Scientist: The target is the Immunity MXAN-0049 protein domain-containing protein from Cystobacterineae.

Target sequence: MAYSYFTVSNSRDERAIQVHDLPDQVKHYYRLTDATPVGNLFPPSTVLSVHPRSGDMLTDFIDNSDAVLEVSANAREVLMAHGVGENAAEYLPFILHDKQGRVVKERYFVVNLLSSVACFDLAKSKYKTYPNKPGKIYGIRSIHLREDQIPPDAKLFRLAEYTRFIIIRSDLVEAIQKAGLTGLAVLPLGADVS

Starting minibinder: RRDREKEAEKLIDQFSDLMEDAFAAIDDDDEELKKAFRFLDRFKSRVRRFANGNSGSFSKNEVRDILRELLEESDFGDLIEIFKTSKRFIRLLR

All structures and binding effects here are predicted, not measured in a laboratory.

What comes of p.Lys34Arg and p.Arg46Glu, in the binder's helix 2?

Colleague: The variant outperforms the start in silico and becomes the incumbent. Binder Arg34 stays against target Tyr30 but loses the salt bridge to target Asp34. Position 46 trades its bridge to target Asp21 for a hydrogen bond to target Gln18 and contact with target Arg53. An acid may suit that positive neighbor, though neither mutation is isolated.

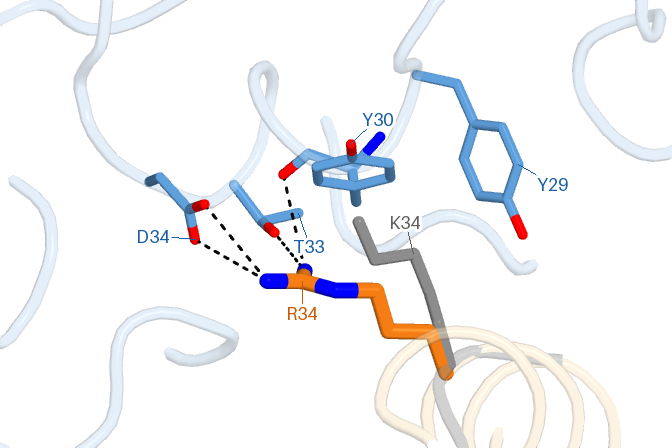
Binder p.Lys34Arg near target Tyr30 and Asp34, with the old binder overlaid on the new pose (old side chain gray, new orange, target blue). Only one of the repeated predictions is pictured each time, with dashes for its possible hydrogen bonds; the discussion ignores those that don't recur across predictions.

Scientist: How about p.Ser45Gln in helix 2 with p.Lys84Tyr in helix 4?

Colleague: That is computed to be strongly unfavorable. Binder Ser45 rests against target Asn10, whereas glutamine only grazes target Gln18, Asn64 and Ser65. Position 84 has no stable target contact either way, so any effect there would presumably be indirect.

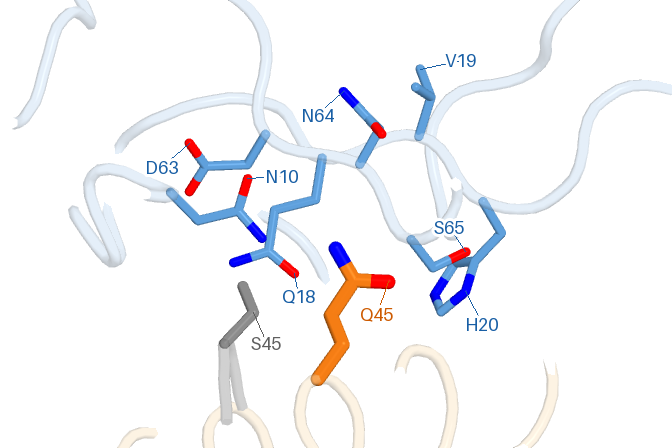
Binder p.Ser45Gln with target Asn10, Gln18, Asn64 and Ser65.

Scientist: And p.Glu5Phe in helix 1 with p.Leu70Ile in helix 3?

Colleague: It underperforms by a wide margin in silico. In the incumbent, binder Glu5 touches target Arg12, and binder Leu70 touches target Arg53. The variant cannot be placed reliably, so its contacts offer no explanation.

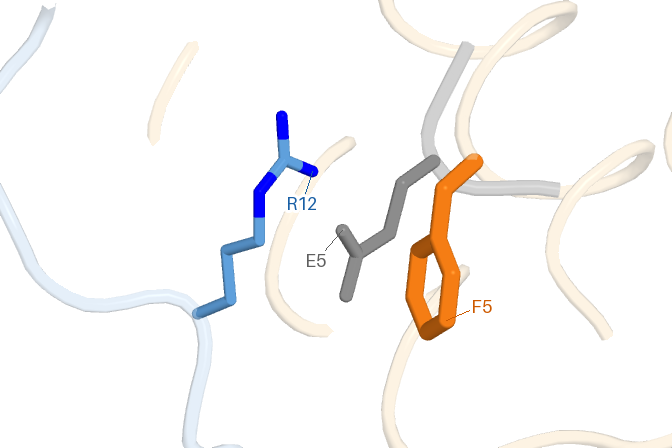
Binder p.Glu5Phe near target Arg12, overlaid on the incumbent's pose.

Scientist: What about p.Glu5Asp and p.Glu9Lys in helix 1, plus p.Asp41Phe and p.Arg42Asn in helix 2?

Colleague: Together they are computed to be very unfavorable, with no dependable binding position. They replace the side chains that bridge binder Glu9 to target Arg12, binder Asp41 to target Arg164, and binder Arg42 to target Asp21. Losing so much charge pairing at once is a plausible cause.

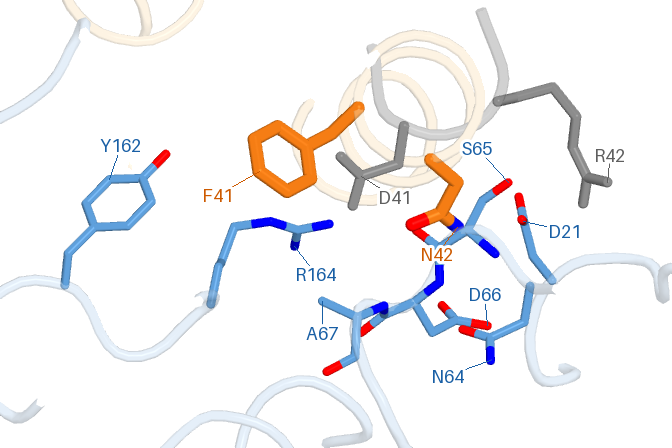
Binder p.Arg42Asn and p.Asp41Phe near target Asp21 and Arg164, overlaid on the incumbent's pose.

Scientist: Suppose the mutations are p.Glu9Asn and p.Arg34Asp?

Colleague: The pair underperforms in silico. Neutral Asn9 on the binder gives up the bridge to target Arg12. Binder Asp34 leaves target Tyr30 and pairs with target Arg164, which apparently does not compensate.

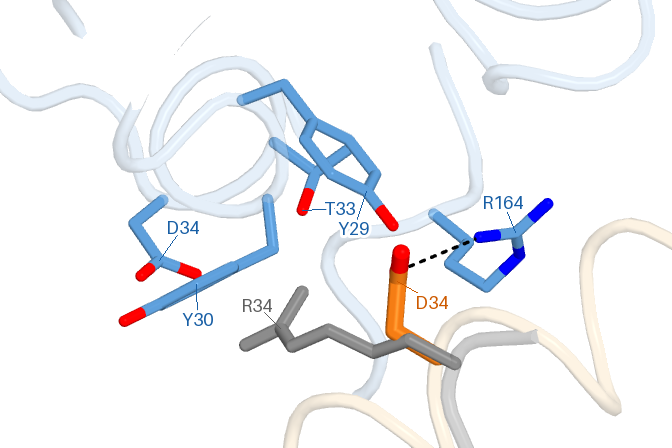
Binder p.Arg34Asp with target Tyr30, Asp34 and Arg164.

Scientist: How do p.Glu20Met in helix 1 and p.Asn52Glu in helix 2 fare?

Colleague: They underperform heavily in silico. Binder Met20 still meets target Tyr138, but binder Asp21 and Ala24 lose their hold on that tyrosine. Binder Glu52 drops the hydrogen bonds to target Glu14 and the backbone of target Arg12, perhaps because it lacks asparagine's amide donor.

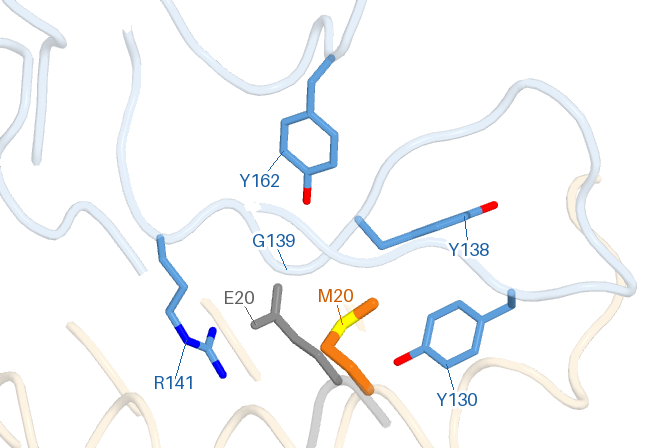
Binder p.Glu20Met with target Tyr130 and Tyr138.

Scientist: Take p.Leu33Arg, p.Arg38Ser and p.Arg42Lys in helix 2, with p.Glu73Leu in a loop.

Colleague: That set is computed to be highly unfavorable, and its placement is uncertain. Binder Arg38 bridges to target Asp21 and Asp66 in the incumbent, and binder Glu73 to target Arg53. Serine and leucine cannot supply those charges, which may contribute.

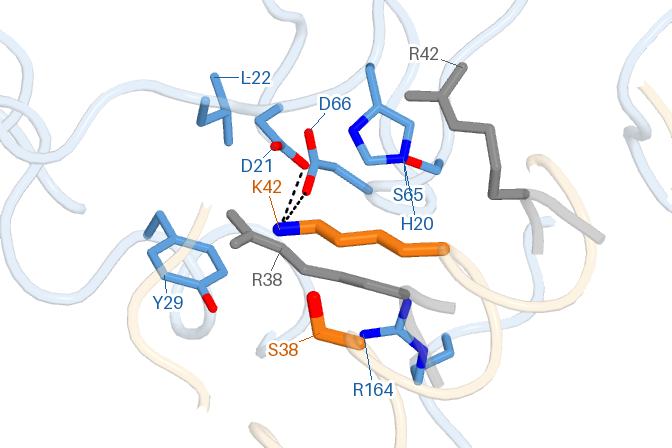
Binder p.Arg42Lys and p.Arg38Ser with target Asp21, Tyr29 and Asp66.

Scientist: What of p.Asp13Phe and p.Ser16Tyr in helix 1, the loop mutation p.Asp28Leu, and p.Arg38His?

Colleague: The variant is about level with the incumbent in silico and is not kept. In a shifted pose, binder Phe13 lies against target Arg141 and Ser194, binder Tyr16 brushes target Arg164, and binder Leu28 makes a backbone hydrogen bond to target Lys133. Binder His38 loses arginine's salt bridges but hydrogen-bonds to target Asp66. Gains and losses may cancel.

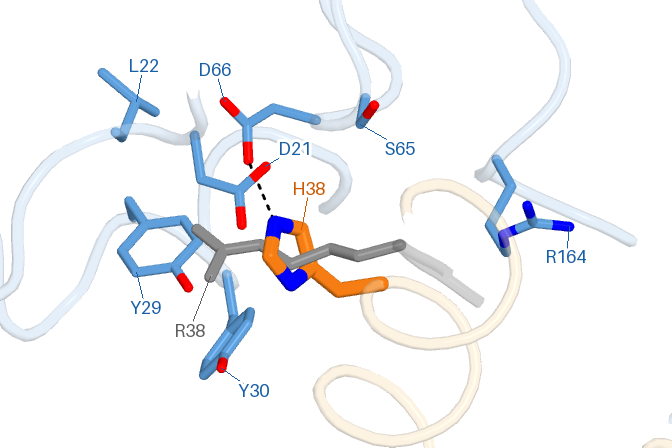
Binder p.Arg38His with target Asp21, Tyr29 and Asp66.

Scientist: And p.Asp41Phe with p.Ser45Asn?

Colleague: In silico it underperforms severely, with no trustworthy pose. Phenylalanine cannot reproduce the bridge from binder Asp41 to target Arg164, and asparagine adds bulk where serine meets target Asn10. Either could matter.

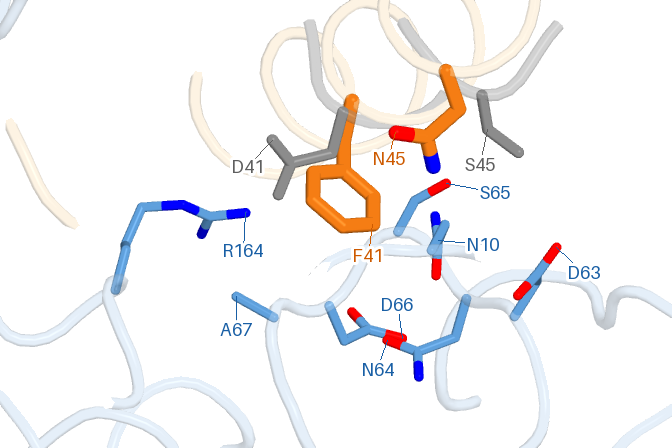
Binder p.Asp41Phe and p.Ser45Asn near target Asn10 and Arg164, overlaid on the incumbent's pose.

Scientist: What happens with p.Ala8Asp and p.Glu20Asp, both in helix 1?

Colleague: They are computed to be unfavorable. Position 8 still has no lasting target contact. The shorter binder Asp20 bonds through its backbone to target Tyr130 but leaves target Tyr138, as do binder Asp21 and Ala24. This again suggests that the contacts around that ring matter.

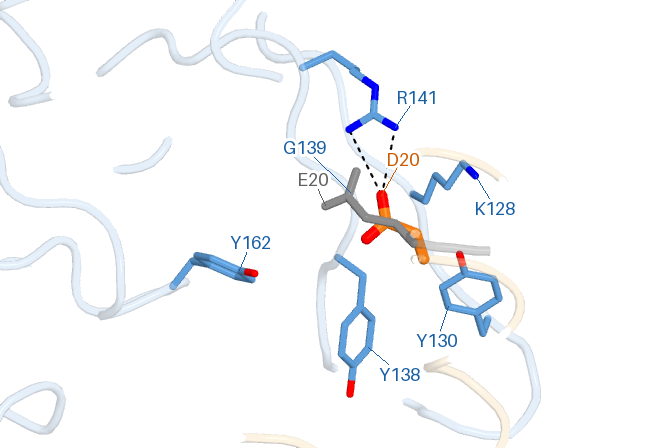
Binder p.Glu20Asp with target Tyr130 and Tyr138.

Scientist: How about p.Arg34Ile and p.Arg49Glu, in helix 2?

Colleague: The variant greatly underperforms in silico. Binder Ile34 keeps contact with target Tyr30. Binder Glu49 hydrogen-bonds to target Gln18 but forfeits arginine's bridge to target Asp63 and its bonds to the target backbone at Ala16 and Ile17. Negative charge may be poorly suited here.

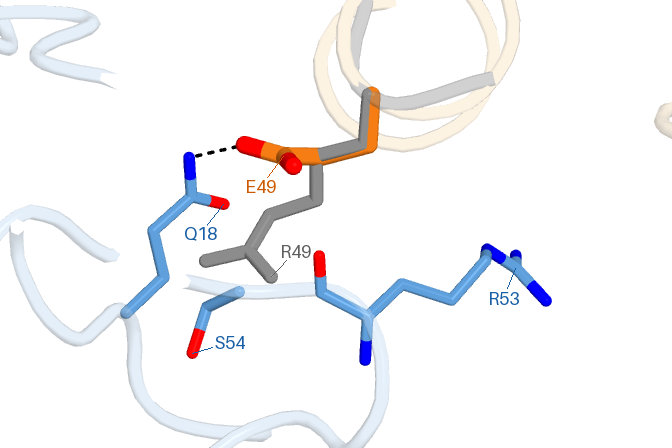
Binder p.Arg49Glu near target Gln18, Arg53 and Ser54, with the old binder overlaid on the new pose.

Scientist: And p.Arg42Val with p.Glu46Ile?

Colleague: This is computed to be strongly unfavorable, and no reliable pose emerges. Neither side chain can replace the hydrogen bonds from binder Arg42 and Glu46 to target Gln18. Both are also beta-branched, which might strain the helix, but the cause remains unclear.

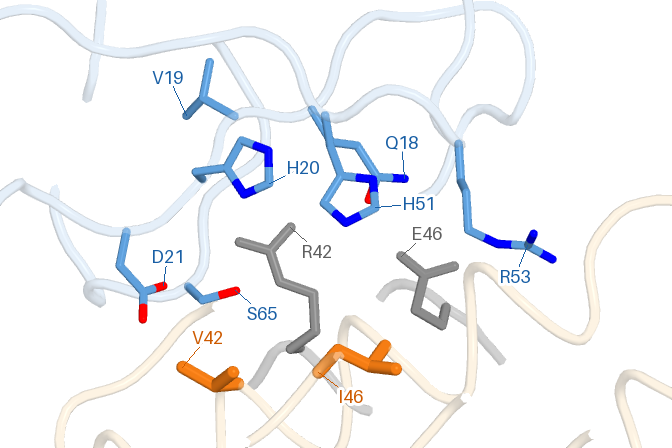
Binder p.Arg42Val and p.Glu46Ile with target Gln18, Asp21 and Arg53.

Scientist: What about p.Asp27Asn and p.Asp28Val in the loop, with p.Arg42Leu and p.Arg49Leu?

Colleague: It outperforms in silico and becomes the incumbent. The pose shifts: binder Asn27 meets target Asn132, and binder Val28 bonds through its backbone to target Lys133. Binder Leu42 exchanges arginine's polar network for simple contact with target Asp21, while binder Leu49 settles among target Gln18, His51, Arg53 and Ser54. So both arginines are replaceable in this combination, perhaps because leucine offers nonpolar packing and sits well in a helix.

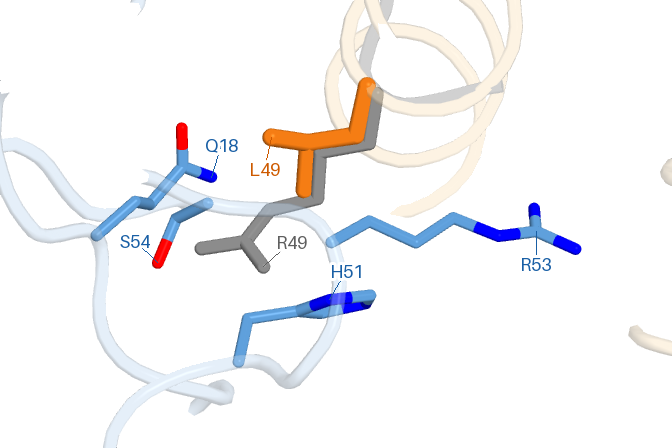
Binder p.Arg49Leu near target Gln18, His51, Arg53 and Ser54, with the old binder overlaid on the new pose.

Scientist: What do p.Asp17Ser in helix 1 and p.Phe37Asp in helix 2 do?

Colleague: They are computed to be favorable, and both carry forward. Binder Ser17 gives up only a faint touch on target Arg141. Binder Asp37 stays against target Arg164, whose charge may suit it, and adds a hydrogen bond to target Tyr162. Salt bridges also return from binder Arg34 to target Asp34 and from binder Arg38 to target Asp66.

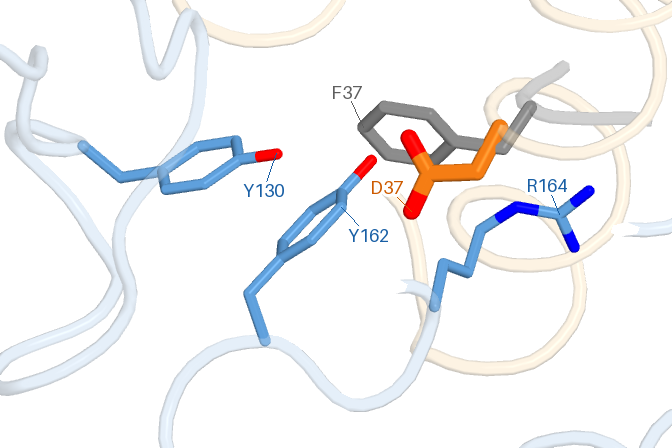
Binder p.Phe37Asp with target Tyr130, Tyr162 and Arg164.

Scientist: And p.Asn27Arg in the loop, with p.Asp41Glu, p.Glu46Gln and p.Phe50Leu in helix 2?

Colleague: That variant underperforms sharply in silico. Binder Glu41 touches target Ser65 and loses the bridge to target Arg164 despite keeping its charge. Binder Gln46 loses the hydrogen bond to target His51, binder Leu50 leaves target Arg53, and binder Arg27 finds no stable partner. These losses may add up.

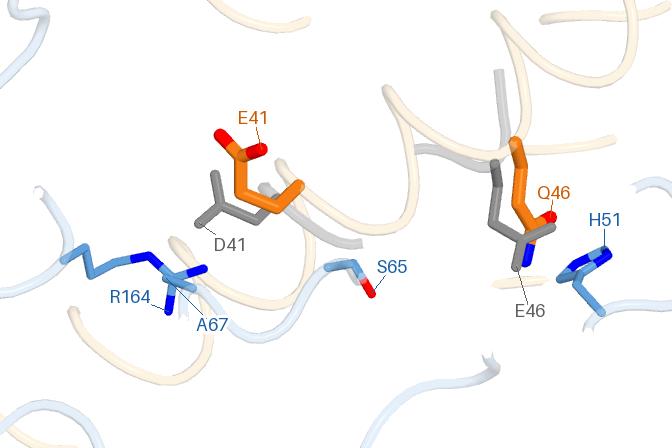
Binder p.Asp41Glu and p.Glu46Gln with target His51, Ser65 and Arg164.

Scientist: Which design is best overall?

Colleague: The one carrying p.Asp17Ser, p.Asp27Asn, p.Asp28Val, p.Lys34Arg, p.Phe37Asp, p.Arg42Leu, p.Arg46Glu and p.Arg49Leu. It far outperforms the start in silico, with a confidently predicted interface.

Its sequence: RRDREKEAEKLIDQFSSLMEDAFAAINVDDEELRKADRFLDLFKSEVRLFANGNSGSFSKNEVRDILRELLEESDFGDLIEIFKTSKRFIRLLR

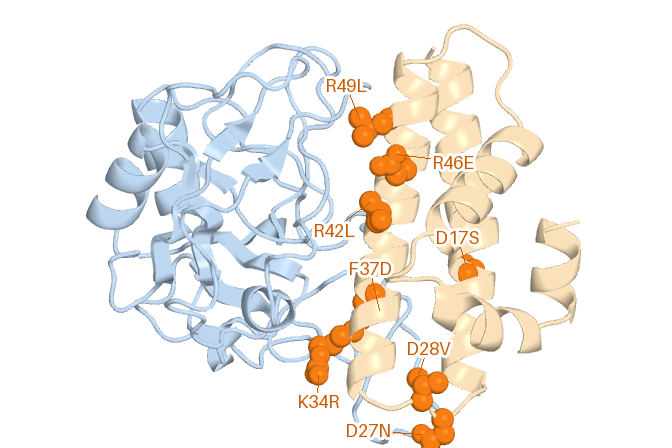
The final complex, with the target pale blue, the binder pale orange and mutated side chains as orange spheres.

Scientist: So what does this target want from a binder?

Colleague: The predictions favor matched charges along binder helix 2: aspartates at 37 and 41 facing target Tyr162 and Arg164, and arginines at 34 and 38 facing target Asp34, Asp21 and Asp66. Further along, they favor leucines at 42 and 49, a small serine at 45, glutamate at 46 for target His51, and phenylalanine at 50 for target Arg53. On helix 1, they favor binder Glu9 paired with target Arg12, and binder Glu20, Asp21 and Ala24 around target Tyr138.

They lean against larger side chains at binder positions 41 and 45, an acid at 49, beta-branching at 42 and 46, and loosening the hold on target Tyr138. Because every variant combines mutations, each single-position preference is an inference.